# Side-chain replacements in a minibinder against a DUF7793 protein

Target, a DUF7793 domain-containing protein from Flavobacteriaceae: MENNKKCNKAKFWLDQDILFCKFKKGQCTKKFREEFSEDYVKTISSLSGDSYFPLLVDLRALKAKQAFAVIQVIANNSELRSVILCKSFVVRSLYIRFVLLALGGIYDPIIPNKIYKNYNKAISYSLETNQFFNALS

Starting minibinder, 79 residues: SEEALKKEIKEDRKEVKEIIKDYPKELREAMMKFLKDVMDFMVEHPKEAEKKLEEIAAKAELFQINFKRALAILAPELQ

The site centered on a mostly hydrophobic target helix carrying L94, Y95, F98, V99, A102 and L103, with the target's F68 nearby and its basic K63 and R97 at the margins. Three binder helices lay against this surface. Every structure and outcome here reflects a computer model's picture of the interface rather than a lab measurement. Each mutant was made from, and compared with, the best design so far.

## 1. K68N

K68N gave a better predicted binder and was carried forward. On binder helix 3, the lysine had only grazed target L103, G104 and G105, whereas asparagine hydrogen-bonded to the L103 backbone. A short amide probably suited this exposed backbone better than a long, flexible cation. Elsewhere, binder I19 gained contact with target L103, and binder E15 stopped packing against target A64.

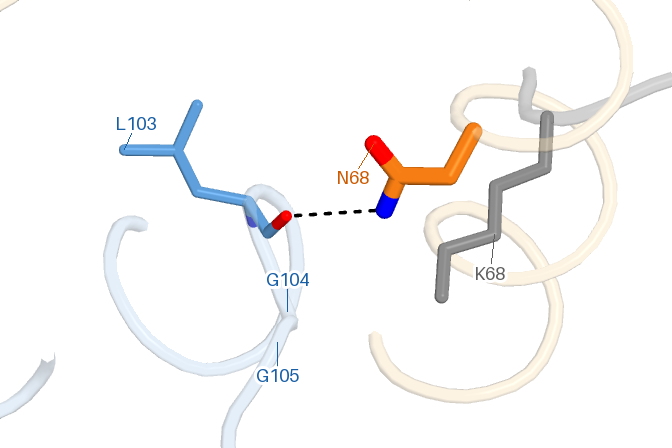
K68N beside target L103, G104 and G105, with the old side chain gray, the new one orange and target residues blue. Throughout, dashed lines are the polar contacts of just the one model drawn; some don't hold up in repeat predictions, and the text doesn't count them.

## 2. E11Y

With E11Y, predicted affinity was lower. The helix 1 glutamate had no consistent partner, while tyrosine lay against target K63 and hydrogen-bonded to it. However, binder V16 lost contact with target Y95, so a peripheral gain may have cost more valuable central packing.

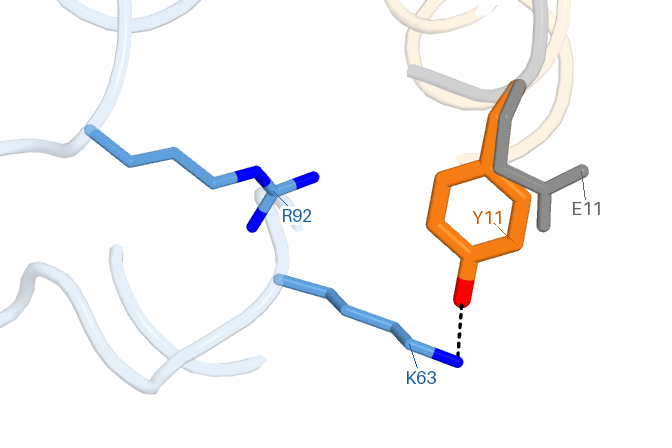
E11Y with target K63 and R92.

## 3. Q64L

Q64L was predicted to be severely damaging. The helix 3 glutamine had rested against target A102 and G104, and the mutant could not be placed reliably. A polar amide may fit the end of the target helix better than a branched hydrocarbon, although no hydrogen bond was seen to support this.

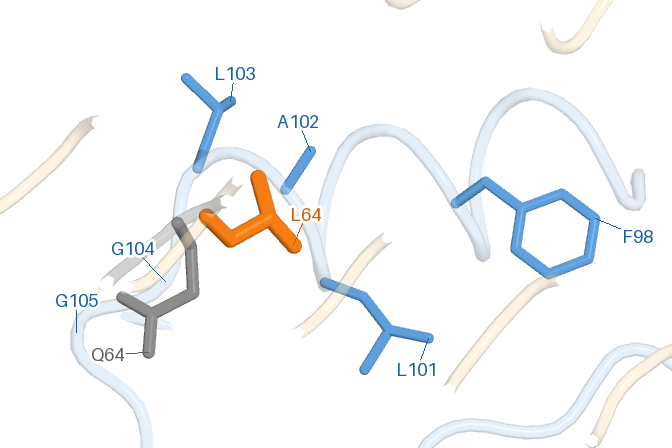
Q64L overlaid on the earlier design's pose, near target A102, L103 and G104.

## 4. E54M

The E54M mutant was a far poorer predicted binder. The replacement removed a salt bridge between binder helix 3 and target R97, and no convincing complex emerged. Methionine has comparable reach but no charge, which suggests that the charge mattered.

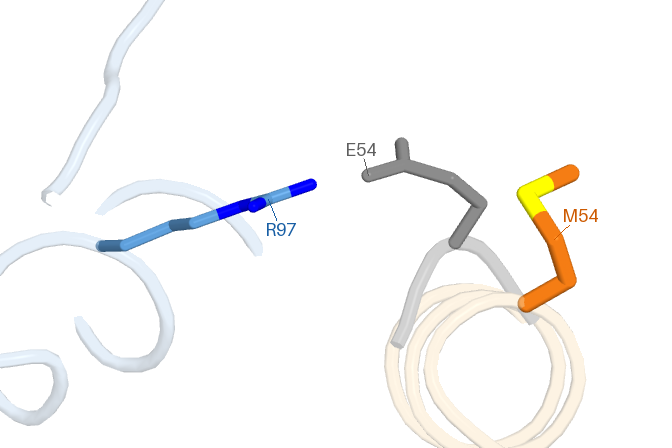
E54M with target R97.

## 5. D12Y

With D12Y, predicted affinity was higher, and the replacement was kept. On helix 1, aspartate had formed a salt bridge with target R92 while touching Y95 and I96. Tyrosine gave up the bridge and contacted target A64, F68, Y95 and I96, a nonpolar patch that probably preferred an uncharged neighbor.

Other contacts shifted too. Binder E11 reached target A64, binder V16 met target L103, and the backbone of binder L35 hydrogen-bonded to target Y95. Binder E15 lost its hydrogen bonds to the target backbone at A64 and K65.

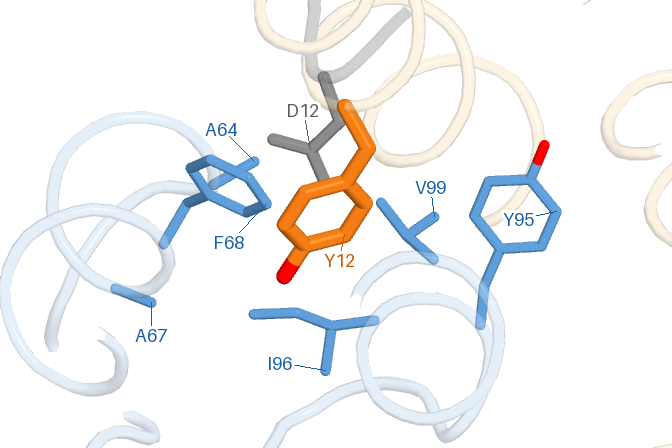
D12Y, with the old binder overlaid on the new pose, among target A64, F68, Y95 and I96.

## 6. Y12K

Y12K made predicted affinity much lower. The ring's contacts with target A64, F68, Y95 and I96 gave way to a binder with no dependable placement. Burying a positive charge in that patch, near target R92, was probably costly.

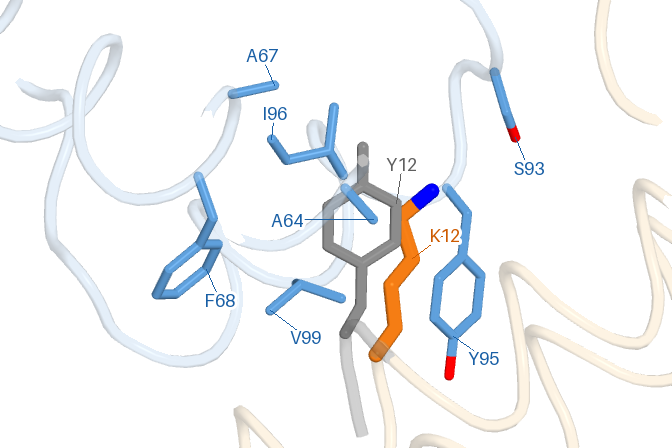
Y12K overlaid on the earlier design's pose, with target A64, F68, Y95 and I96.

## 7. Y12I

Y12I was predicted to be tolerated, with no clear gain, so tyrosine stayed. Isoleucine touched the same target residues plus V99, while a few contacts elsewhere came and went. The position apparently did not require an aromatic ring.

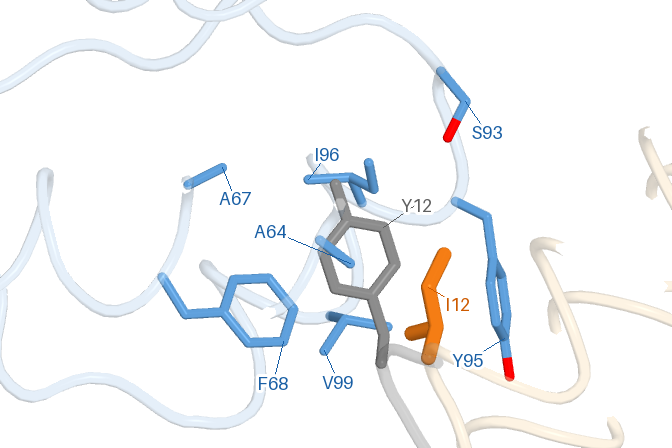
Y12I among target A64, F68, Y95, I96 and V99.

## 8. V16W

V16W produced a much poorer predicted binder. The helix 1 valine had sat against target L103, and with tryptophan the binding mode became uncertain. The large indole probably could not fit between the closely packed helices.

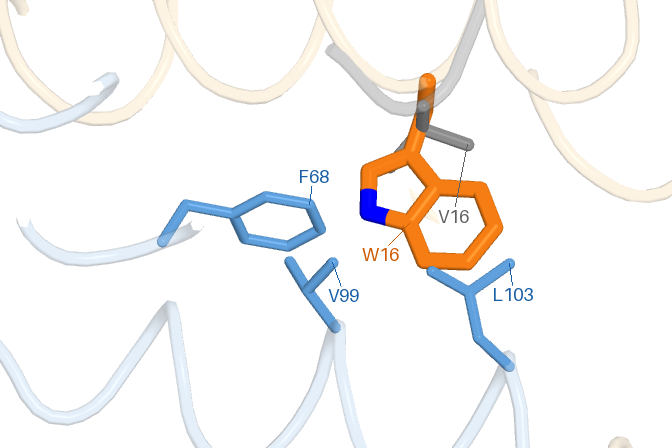
V16W overlaid on the earlier design's pose, near target F68, V99 and L103.

## 9. M42R

For M42R, predicted affinity was sharply lower. Methionine on helix 2 had covered target L94, Y95 and F98, whereas the arginine mutant yielded no trustworthy complex. A likely reason is that its charged group would have to shed water against a hydrophobic surface.

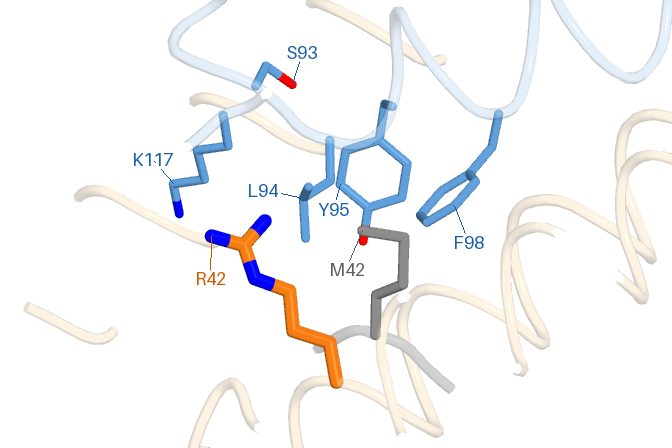
M42R with target L94, Y95, F98 and K117.

## 10. E8D

E8D left predicted affinity about the same and was not adopted. Both acids formed a salt bridge from helix 1 to target R92, although packing shifted from R92 to target A64. With the charge pair intact, side-chain length seemed to matter little.

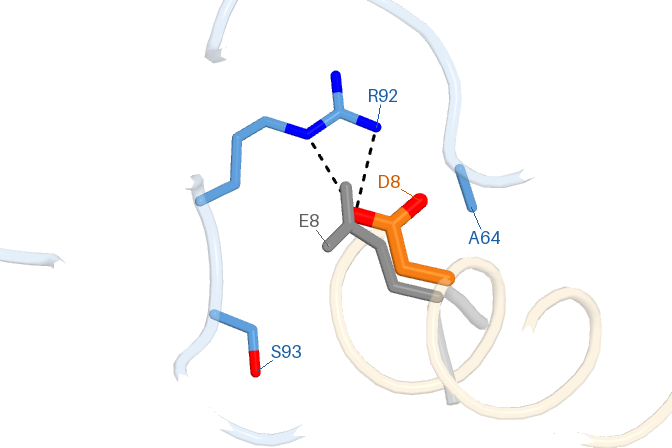
E8D near target A64, R92 and S93.

## 11. R13V

The R13V mutant was an equally good predicted binder, or nearly so, and arginine stayed. On helix 1, arginine had only brushed target Y95, while valine settled against it. The added contact brought no evident benefit.

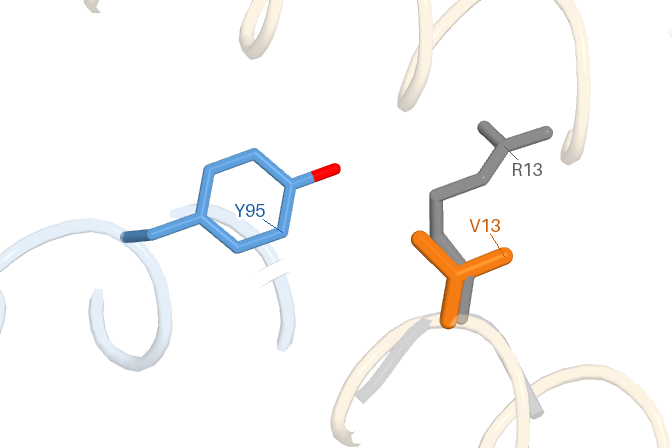
R13V beside target Y95.

## 12. Y12P

Y12P was predicted to be damaging. Proline still touched target A64, Y95 and I96 but not F68, and binder E8 lost its salt bridge to target R92. Proline lacks a backbone NH and may have distorted helix 1, outweighing new contacts made by binder E11 and A60.

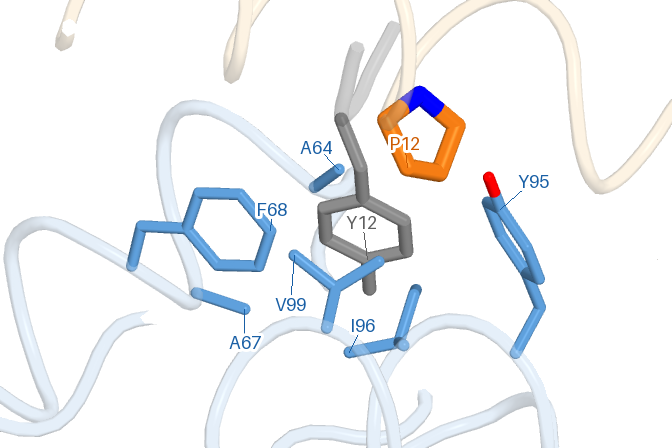
Y12P with target A64, F68, Y95 and I96.

## 13. E54Y

E54Y was predicted to be highly damaging. The salt bridge to target R97 was removed, and the binder found no reliable position. Like methionine, tyrosine apparently could not stand in for the negative charge.

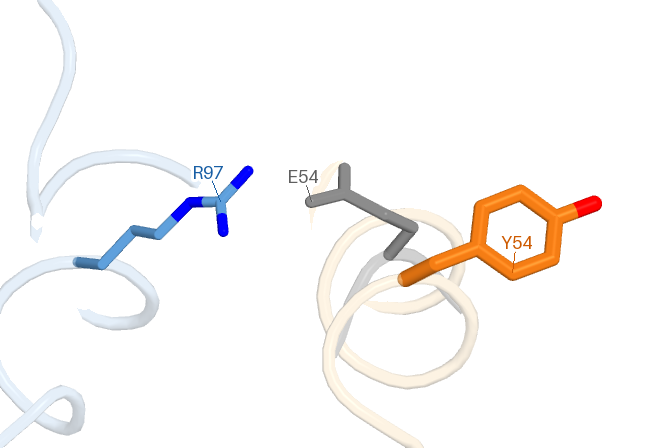
E54Y with target R97.

## 14. Y12A

Y12A was predicted to be advantageous and was carried forward. Of tyrosine's target partners, alanine kept only Y95. However, binder E15 regained its hydrogen bonds to the backbone of target A64 and K65, and binder V16 moved from target L103 to V99. A small, uncharged residue that favors helices may have let helix 1 seat more comfortably.

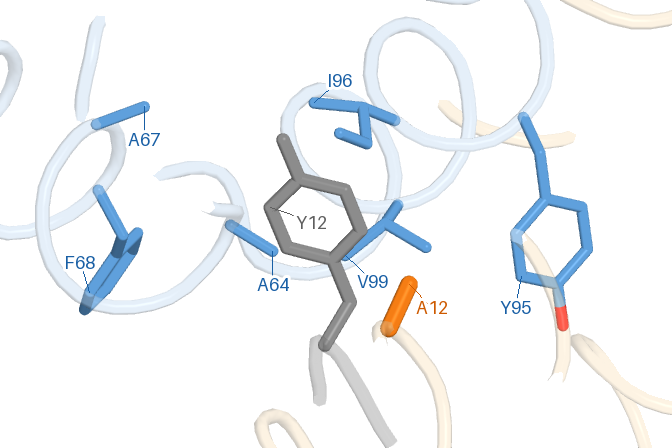
Y12A among target A64, F68, Y95 and V99.

## 15. L53E

L53E gave a better predicted binder and was retained. On helix 3, glutamate preserved leucine's packing against target L94 and F98 and added a salt bridge to target R97. Its methylene groups apparently served the nonpolar surface while its tip paired with the charge. That pairing probably outweighed the loss of binder E15's hydrogen bonds and the approach of binder K7 to the like-charged target K63.

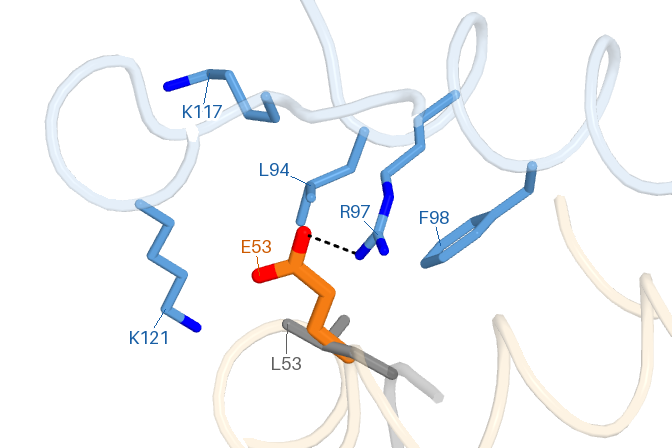
L53E with target L94, R97 and F98.

## 16. E61I

E61I left predicted affinity essentially unchanged and was not kept. Both side chains leaned on target L101 from helix 3, so extra hydrophobicity appeared to offer little.

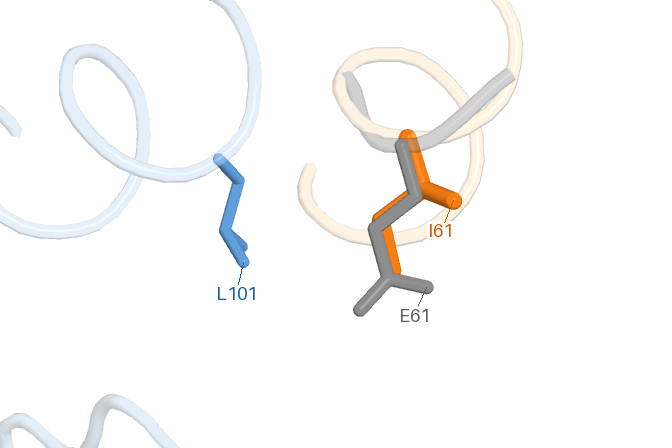
E61I beside target L101.

## 17. L35E

With L35E, predicted affinity was lower. On helix 2, glutamate kept leucine's contact with target V99 and hydrogen-bonded to target Y95. However, binder R13 and M39 lost contact with that tyrosine, and binder E54 lost a salt bridge to target K121. A hydrogen bond probably could not repay the cost of burying a charge.

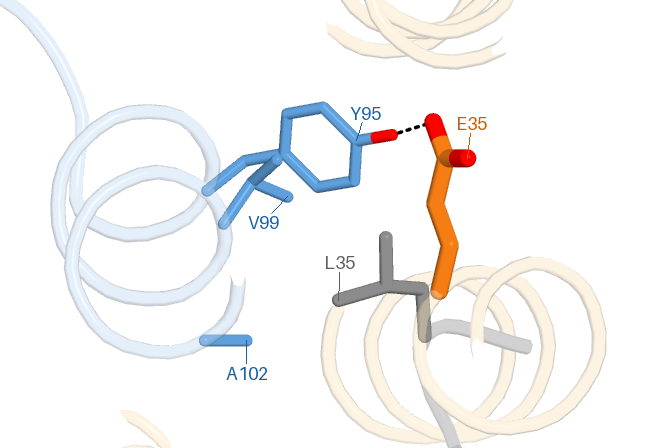
L35E near target Y95, V99 and A102.

## What the target wants from a binder

The best design overall carried K68N, D12A (by way of tyrosine) and L53E, and was a far better predicted binder than the start.

Final sequence: SEEALKKEIKEARKEVKEIIKDYPKELREAMMKFLKDVMDFMVEHPKEAEKKEEEIAAKAELFQINFNRALAILAPELQ

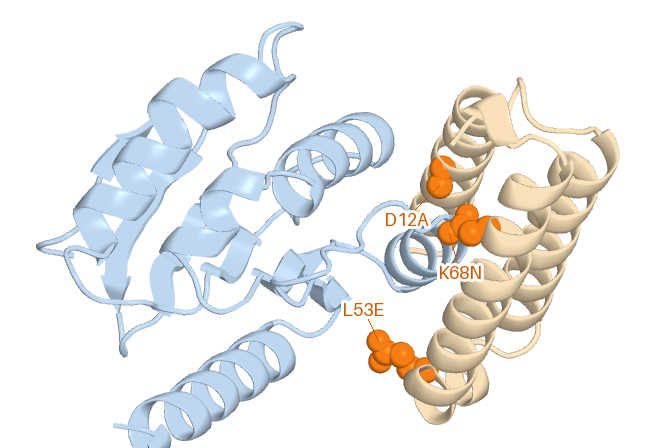
The final complex, with the target pale blue, the binder pale orange and side chains that differ from the start as orange spheres.

The predictions favored nonpolar side chains at binder V16, L35 and M42, covering the target helix from L94 to L103. Binder position 12 did best when uncharged and helix-compatible, with alanine ahead of tyrosine and isoleucine. At the margins, the predictions favored acids at binder 53 and 54 facing target R97, and amides at binder 64 and 68 near the end of the target helix. Binder positions 8, 13 and 61 tolerated the replacements tried.

The predictions disfavored charge at binder positions 12, 35 and 42, proline at 12, tryptophan at 16, tyrosine at 11, leucine at 64 and loss of the acid at 54.